# Mutating a minibinder against a Paenibacillus HEPN domain protein

The binder, a 94-residue miniprotein, covered a helical surface of a HEPN domain-containing protein from Paenibacillus, where charged and polar side chains surround a pair of isoleucines. All structures and binding outcomes here were predicted by computer, and none was measured.

Target sequence: MRYSEATKLLLKKSEGSFQSAKTDIENQIYDRAVSSLYYSAFQAVTAYMLHKEIRSKSHTQVRSFVNNELIRPGLISIELGKMYNKLMDMRSDADYSDTVTFTKDQVERLFEKVREFNLSIRNII

Starting binder: SKEERIREFFKRLVKLLEDDEYLREQIARHERGELSPEEAKELSDAVFSKANMFLGKFFDDDSPLEDEEDAHKLLVKVADNQNYGGFEELANAN

In silico complex, binder last:
Amino acid sequence: MRYSEATKLLLKKSEGSFQSAKTDIENQIYDRAVSSLYYSAFQAVTAYMLHKEIRSKSHTQVRSFVNNELIRPGLISIELGKMYNKLMDMRSDADYSDTVTFTKDQVERLFEKVREFNLSIRNII
Amino acid sequence: SKEERIREFFKRLVKLLEDDEYLREQIARHERGELSPEEAKELSDAVFSKANMFLGKFFDDDSPLEDEEDAHKLLVKVADNQNYGGFEELANAN
Repeated sequence: MRYSEATKLLLKKSEGSFQSAKTDIENQIYDRAVSSLYYSAFQAVTAYMLHKEIRSKSHTQVRSFVNNELIRPGLISIELGKMYNKLMDMRSDADYSDTVTFTKDQVERLFEKVREFNLSIRNII
Repeated sequence: SKEERIREFFKRLVKLLEDDEYLREQIARHERGELSPEEAKELSDAVFSKANMFLGKFFDDDSPLEDEEDAHKLLVKVADNQNYGGFEELANAN
């Protein structure tokens, strides 16, 4: 088996969050879809970190890991890294902003980028 | 031109780092040789994270990917070298 059981559980949670985002988009609940997409990507990175025996669960520490250990050395493309950083900001807006909304087009593009991001993570585990 | 856009990015990055009280002070300590290897790595990671997040905002979705990629390579080089005066050199390149 290539992964520990804990790593497999986090990857399963990431896929669950991704499927939740798909359902939210189908139901036109775009704020919730953005949050679900963020958690999908966050859980994929956390699974990778756990696979490397790195124990961090704070959003800030995971973002630092993405920037310094995935993007900086070229393990993940600049474009996908840019998506992760933007998605973290969008999640904050989705959860807490009274005025920010998201369009269907924005969220559907983000959905496809998160699919690519999660695949890129799985490919380097 | 690409060169002018990249130069402008680094001009804005230098300003962004100067306006960050914590990073400005840590860079000054680094320049005086006052950081341990662990502190120097933490500084490099913090500088790169802030700079790379700004890179993605400066080169928005309508910007040529080549511009962002070329700026990123230069950013990585300066951050890995831990000689942060390199950002100002890039900002002022002819």

At the outset, binder helix 3 faced target Arg63, Asn67, Asn68, Arg72, Asn85 and Asp89. The following loop reached Lys82, and helix 4 lay against Ile71, Ile78 and Arg72. Each round mutated the best design so far and was compared with it. Throughout, mutated residues belong to the binder and their contact partners to the target.

## Round 1

Ser44Arg/Ser49Gln/Val76Tyr replaced serines hydrogen bonded to target Arg72 and Asn68, and a valine resting against Arg72. The variant scored far below the starting design. No reliable binding mode emerged; added bulk and positive charge beside Arg72 may have been responsible.

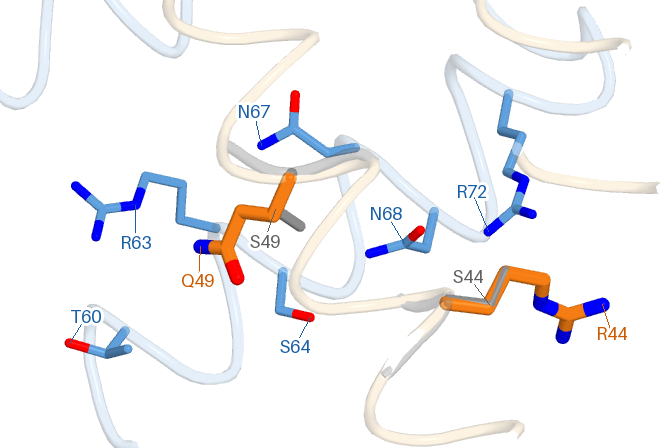
Ser49Gln and Ser44Arg, overlaid on the earlier pose near Asn68 and Arg72, with old side chains gray, new ones orange and target residues blue. In every panel, a dashed line is a polar contact in that particular model; the text goes by what most predictions agree on, which may be fewer bonds.

## Round 2

Asp45Gln/Ser49Asn/Gly56Lys changed an aspartate salt-bridged to target Arg72, the serine bonded to Asn68, and a glycine grazing Lys82. Predicted binding was much weaker. The model could not place the binder with confidence, perhaps because an attractive charge was removed and a repulsive one added.

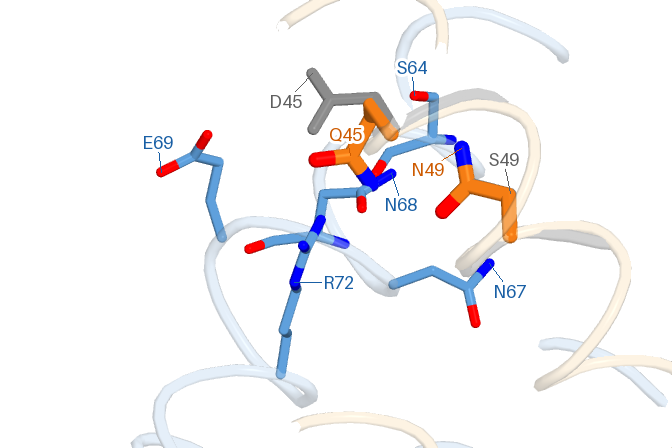
Asp45Gln and Ser49Asn, superimposed on the earlier pose near target Asn68 and Arg72.

## Round 3

His72Phe altered a helix 4 histidine that lay against target Ile71 and Ile78. This variant was predicted to bind more tightly and became the best design so far. Phenylalanine kept both contacts, and its nonpolar ring probably suited the isoleucines better than a polar imidazole.

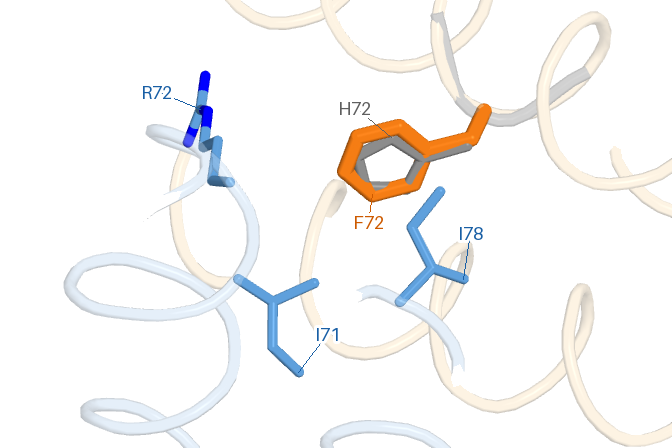
His72Phe with target Ile71, Arg72 and Ile78.

## Round 4

Met53Asn/Glu68Ser/Asp80Leu removed a methionine touching target Arg63 and Asn85, and acids paired with Lys82 and Arg72, respectively. A much weaker binder was expected. Its placement was uncertain, plausibly because both salt bridges and some nonpolar packing were given up together.

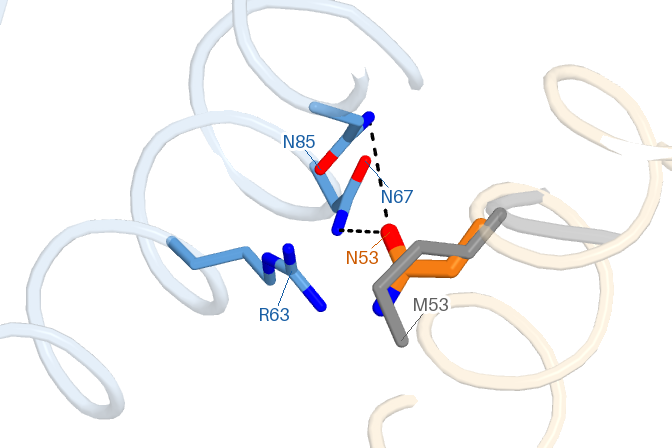
Met53Asn with target Arg63, Asn67 and Asn85.

## Round 5

Asp45Asn/Met53Leu/Asp60Ser changed the helix 3 acid paired with target Arg72, the methionine against Arg63 and Asn85, and a loop residue skimming Lys82. The variant scored about level and was not kept. Asn45 hydrogen bonded to Arg72 and Leu53 preserved the packing, suggesting that a neutral partner for the arginine could suffice here.

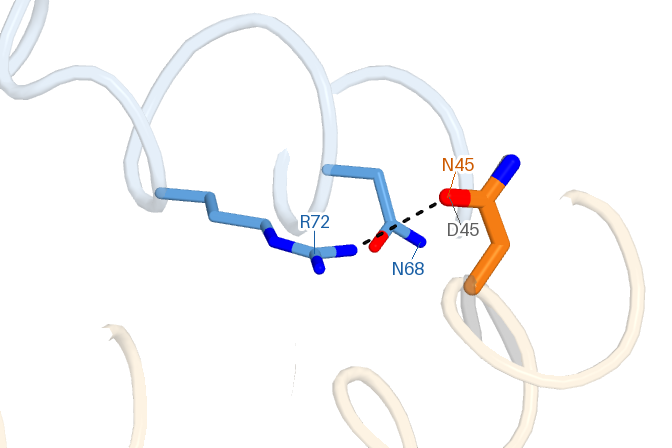
Asp45Asn with target Asn68 and Arg72.

## Round 6

Ser44Gln lengthened a side chain that hydrogen bonded to target Arg72. It was predicted to bind more weakly. Glutamine merely leaned on the arginine, binder Ala79 lost its backbone bond to it, and binder Lys41 came near its like charge. The small serine apparently fitted this site better.

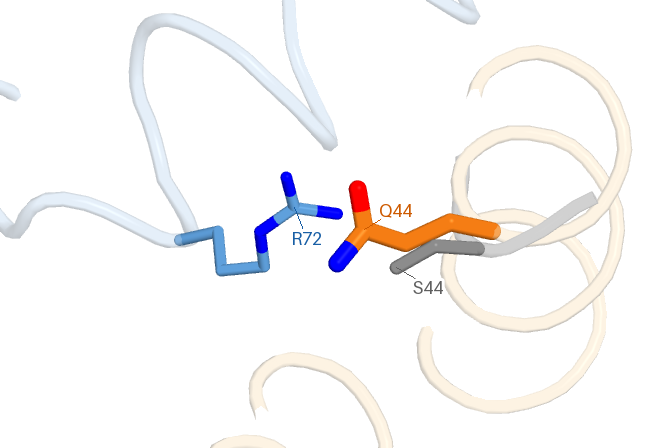
Ser44Gln with target Arg72.

## Round 7

Ser49Asp replaced the serine bonded to target Asn68. Predicted binding was essentially unchanged, and the mutation was set aside. Aspartate formed a salt bridge with Arg63, touched Ser64 and bonded to Asn67. These gains may only have offset the lost bond and the cost of shielding a charge from water.

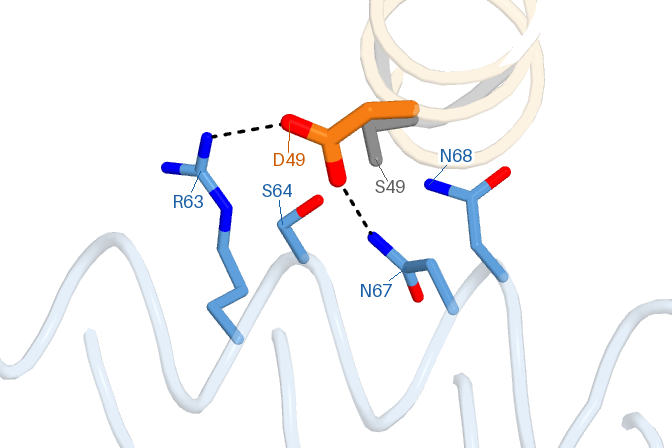
Ser49Asp with target Arg63, Ser64, Asn67 and Asn68.

## Round 8

Phe48Ile exchanged a helix 3 ring lying against target Asn67 and Arg72 for a branched side chain. The design scored far below the best so far. That this mutation alone left no dependable pose suggested a need for the ring's reach and flat face, beyond simple hydrophobicity.

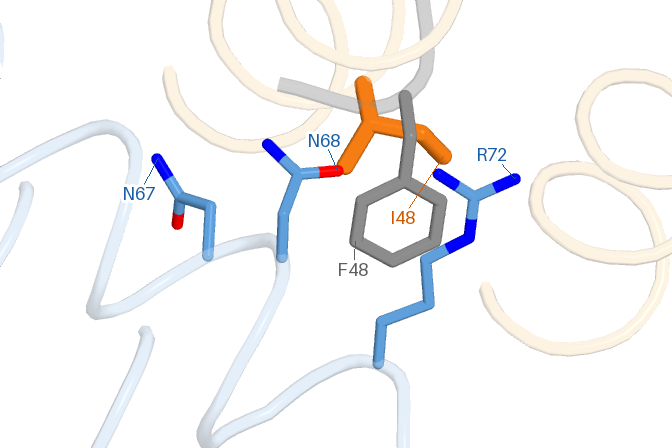
Phe48Ile with target Asn67, Asn68 and Arg72.

## Round 9

Asp45Glu extended the acid that touched target Asn68, paired with Arg72 and sat near Glu69. Weaker binding was predicted. Glutamate lost the salt bridge but remained close to the like-charged Glu69, so the extra carbon probably put the charge in a less useful place.

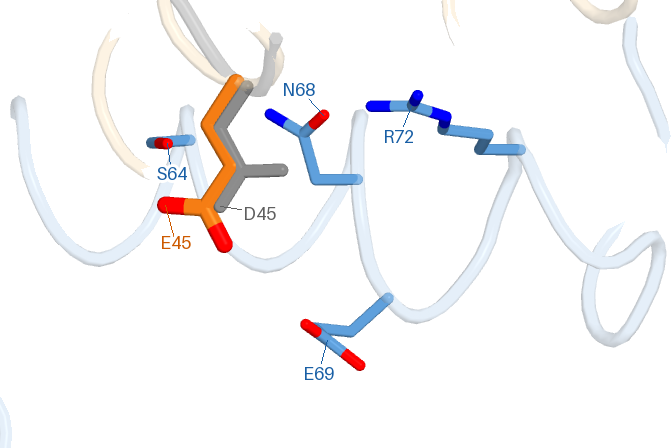
Asp45Glu with target Asn68, Glu69 and Arg72.

## Round 10

Met53His/Asp61Trp/Val76Tyr replaced the methionine against target Arg63 and Asn85, a loop acid paired with Lys82, and the valine against Arg72. The result was expected to be a far weaker binder. No convincing complex formed, possibly through crowding by the new rings or loss of the salt bridge.

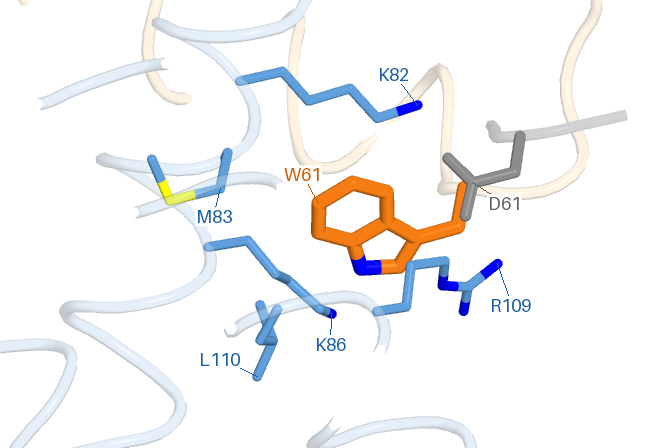
Asp61Trp with target Lys82, Met83 and Lys86.

## Round 11

Ser44Ala/Phe59Ser/Asp80Pro changed two polar partners of target Arg72 and a loop residue whose backbone bonded to Lys82. The variant scored far lower. Its binding mode was unresolved; neither new residue could offer Arg72 a side-chain hydrogen bond, and proline may have distorted helix 4.

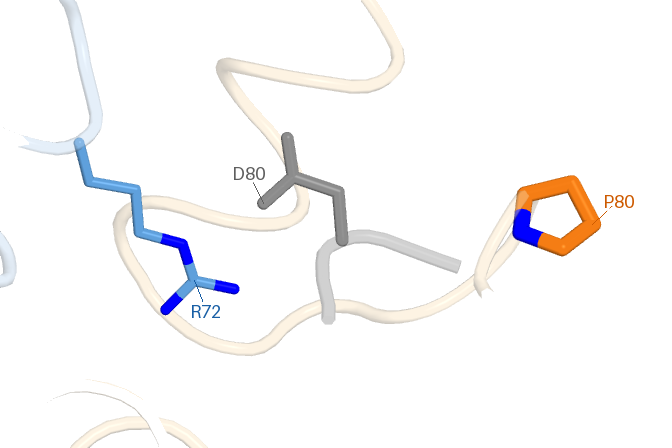
Asp80Pro, overlaid on the earlier pose beside target Arg72.

## Round 12

Ser49Asp/Met53Ile/Gly86Ala altered the serine bonded to target Asn68, the methionine against Arg63 and Asn85, and a helix 5 glycine with no steady target contact. Tighter binding was predicted, and all three were carried forward. Asp49 touched Ser64 and bonded to Asn67, Ile53 retained the methionine's partners, and binder Phe48 additionally reached Asn68. Since Ser49Asp alone had made little difference, firmer packing by isoleucine, helix stabilization by alanine or the combination may have helped.

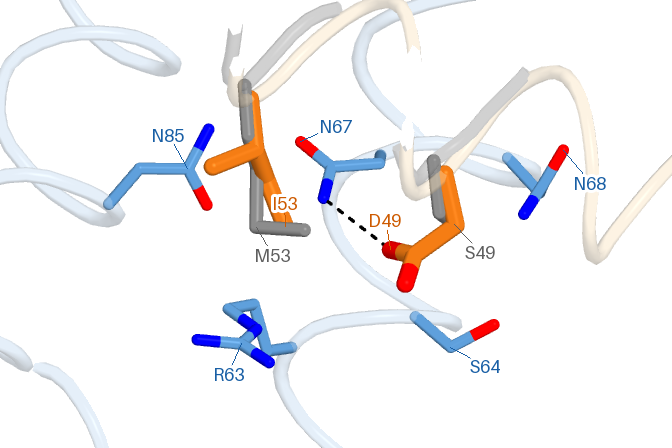
Ser49Asp and Met53Ile with target Arg63, Ser64, Asn67 and Asn85.

## Round 13

Ser44Tyr/Asp49Leu/Gly56Gln replaced the hydrogen-bonding partners of target Arg72 and Asn67, plus the glycine near Lys82. The design was predicted to bind much more weakly. It could not be positioned reliably, consistent with bulkier side chains disrupting a closely fitted polar surface.

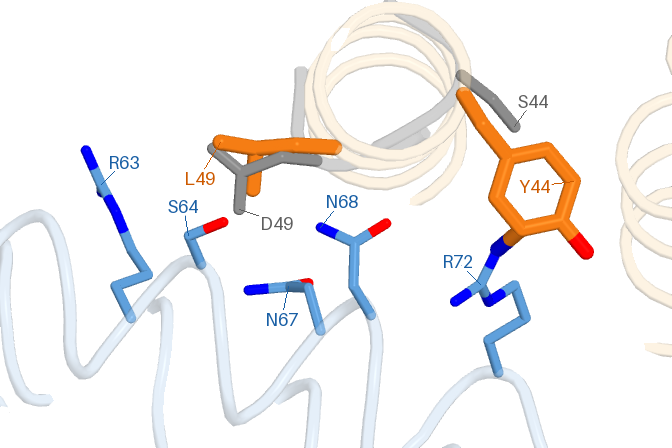
Asp49Leu and Ser44Tyr with target Ser64, Asn67 and Arg72.

## Round 14

Asp49Asn/Ile53Asn/Phe59Gln changed residues contacting target Ser64 and Asn67, Arg63 and Asn85, and Lys82, respectively. This combination scored far below the best design so far. Asn49 kept the aspartate's contacts, but Asn53 traded its packing for a bond to Asn67, and Gln59 lost the backbone bond to Lys82. Binder Asp61 also lost a salt bridge with target Lys86. Those losses likely outweighed the new polar contacts.

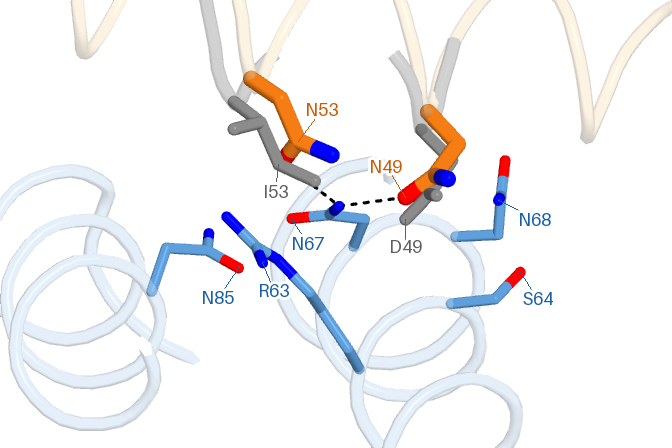
Asp49Asn and Ile53Asn with target Arg63, Ser64, Asn67 and Asn85.

## Round 15

Phe48Tyr/Gly56Asn/Glu69Asp modified the ring against target Asn67, Asn68 and Arg72, the glycine near Lys82, and a helix 4 acid touching Ile78. A weaker binder was expected. Tyr48 bonded to the Asn67 backbone and Asn56 to Asn85, but binder Asn52 lost its bond to Asn67, Ile53 its contact with Asn85, and Lys57 its salt bridge with Asp89. The new bonds seemed to displace existing contacts.

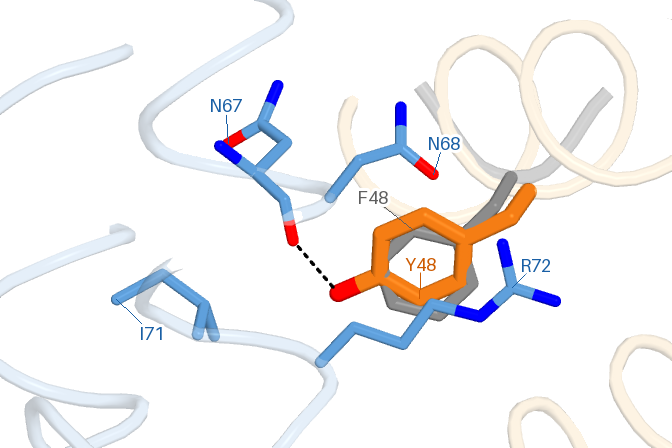
Phe48Tyr with target Asn67, Asn68, Ile71 and Arg72.

## Round 16

Ile53Asn/Ala79Val/Ala93Gln replaced the isoleucine against target Arg63 and Asn85, an alanine whose backbone bonded to Arg72, and a loop residue without steady contacts. The variant scored lower. Asn53 and Val79 hardly met the target, and binder Ser44 lost its bond to Arg72, suggesting a looser fit at both sites.

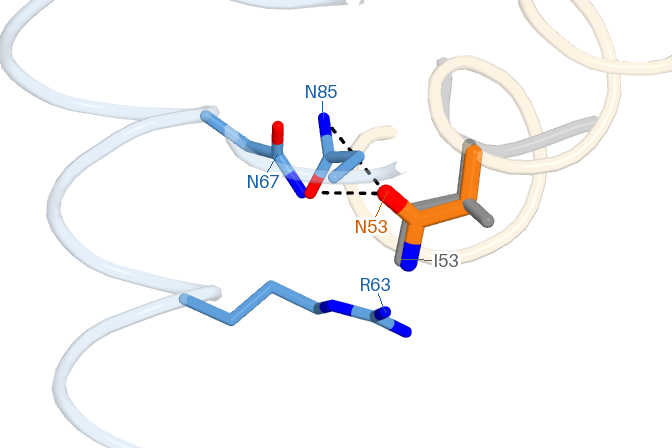
Ile53Asn with target Arg63, Asn67 and Asn85.

## Round 17

Lys57Arg/Asp60Phe/Glu69Asp changed a lysine paired with target Asp89, the loop acid grazing Lys82, and the glutamate on Ile78. Binding was predicted to weaken. Arg57 kept the salt bridge, Phe60 remained peripheral, and Asp69 scarcely reached Ile78. These modest differences did not clearly explain the decline.

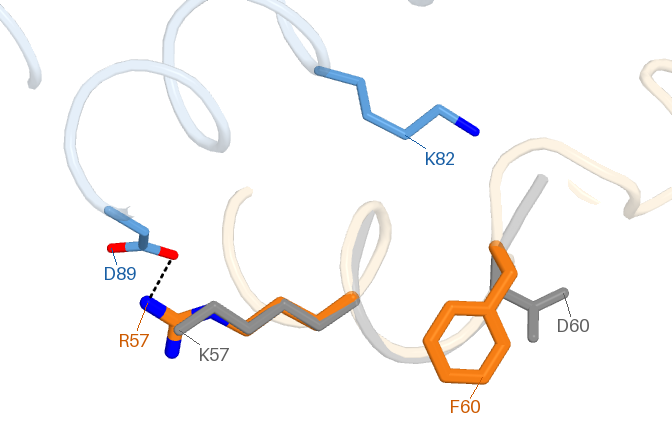
Lys57Arg and Asp60Phe with target Lys82 and Asp89.

## Round 18

Asp45Ser/Asp49Glu/Glu68Asp altered the acids engaging target Arg72, Asn67 and Lys82, respectively. The design was expected to bind far more weakly. No trustworthy pose was found, perhaps because one charge was removed and the other two were repositioned.

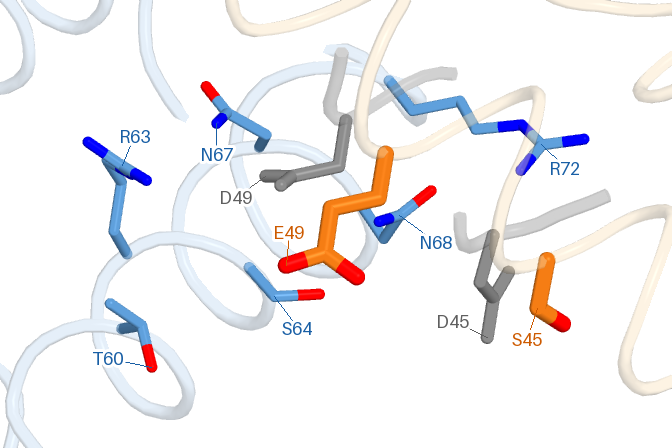
Asp49Glu and Asp45Ser, superimposed on the earlier pose near target Arg63, Asn67 and Arg72.

## Round 19

Asn52Phe/Asp60Pro/Glu69Lys replaced a helix 3 asparagine bonded to target Asn67, the loop acid near Lys82, and the glutamate on Ile78. The variant scored above the best design so far and was retained. Phe52 spread across Asn67, Ile71, Ile78, Gly81 and Lys82, whereas Pro60 stayed peripheral and Lys69 made no lasting contact. Binder Asp49 gained a salt bridge with Arg63, while Asp61 lost its Lys86 pairing and bonded to Lys82 through its backbone. Filling the nonpolar patch was a plausible cause, although Asn52Phe was never tested alone.

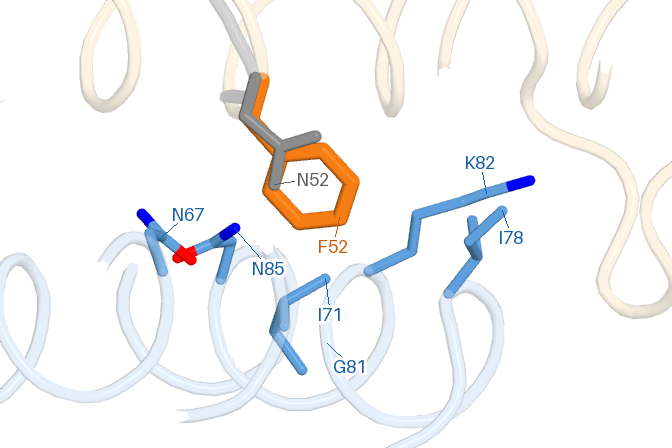
Asn52Phe with target Asn67, Ile71, Ile78, Gly81 and Lys82.

## The final design and what the target favored

The best design overall carried Ser49Asp/Asn52Phe/Met53Ile/Asp60Pro/Glu69Lys/His72Phe/Gly86Ala. It scored far above the starting binder, with a confidently modelled interface.

Final binder: SKEERIREFFKRLVKLLEDDEYLREQIARHERGELSPEEAKELSDAVFDKAFIFLGKFFPDDSPLEDEKDAFKLLVKVADNQNYGAFEELANAN

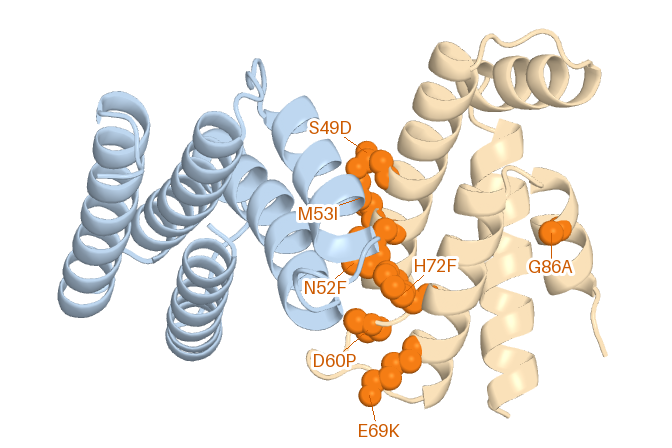
The final complex, with the target pale blue, the binder pale orange and side chains that differ from the start as orange spheres.

The predictions favored an aromatic center. Binder Phe48 lay against target Asn67, Asn68 and Arg72, while Phe52 and Phe72 covered Ile71 and Ile78. Single mutations supported positions 48 and 72, whereas the case for 52 was indirect. Position 53 appeared to suit a nonpolar side chain against Arg63 and Asn85.

Around this center, the predictions favored closely fitted polar partners. Target Arg72 was held by binder Ser44, Asp45, Asp80 and the Ala79 backbone, with Val76 alongside. Target Lys82 met binder Glu68 and the backbones of Phe59 and Asp61. Position 49 accepted serine or aspartate, the latter engaging Arg63 and Asn67.

The clearest changes to avoid were a longer side chain at binder position 44 or 45 and isoleucine in place of the ring at 48. Polar residues at 53, tyrosine at 76, replacements for Gly56 and changes to Phe59, Glu68 or Asp80 also accompanied weaker predicted binding, but only in combinations, so their individual costs remained uncertain.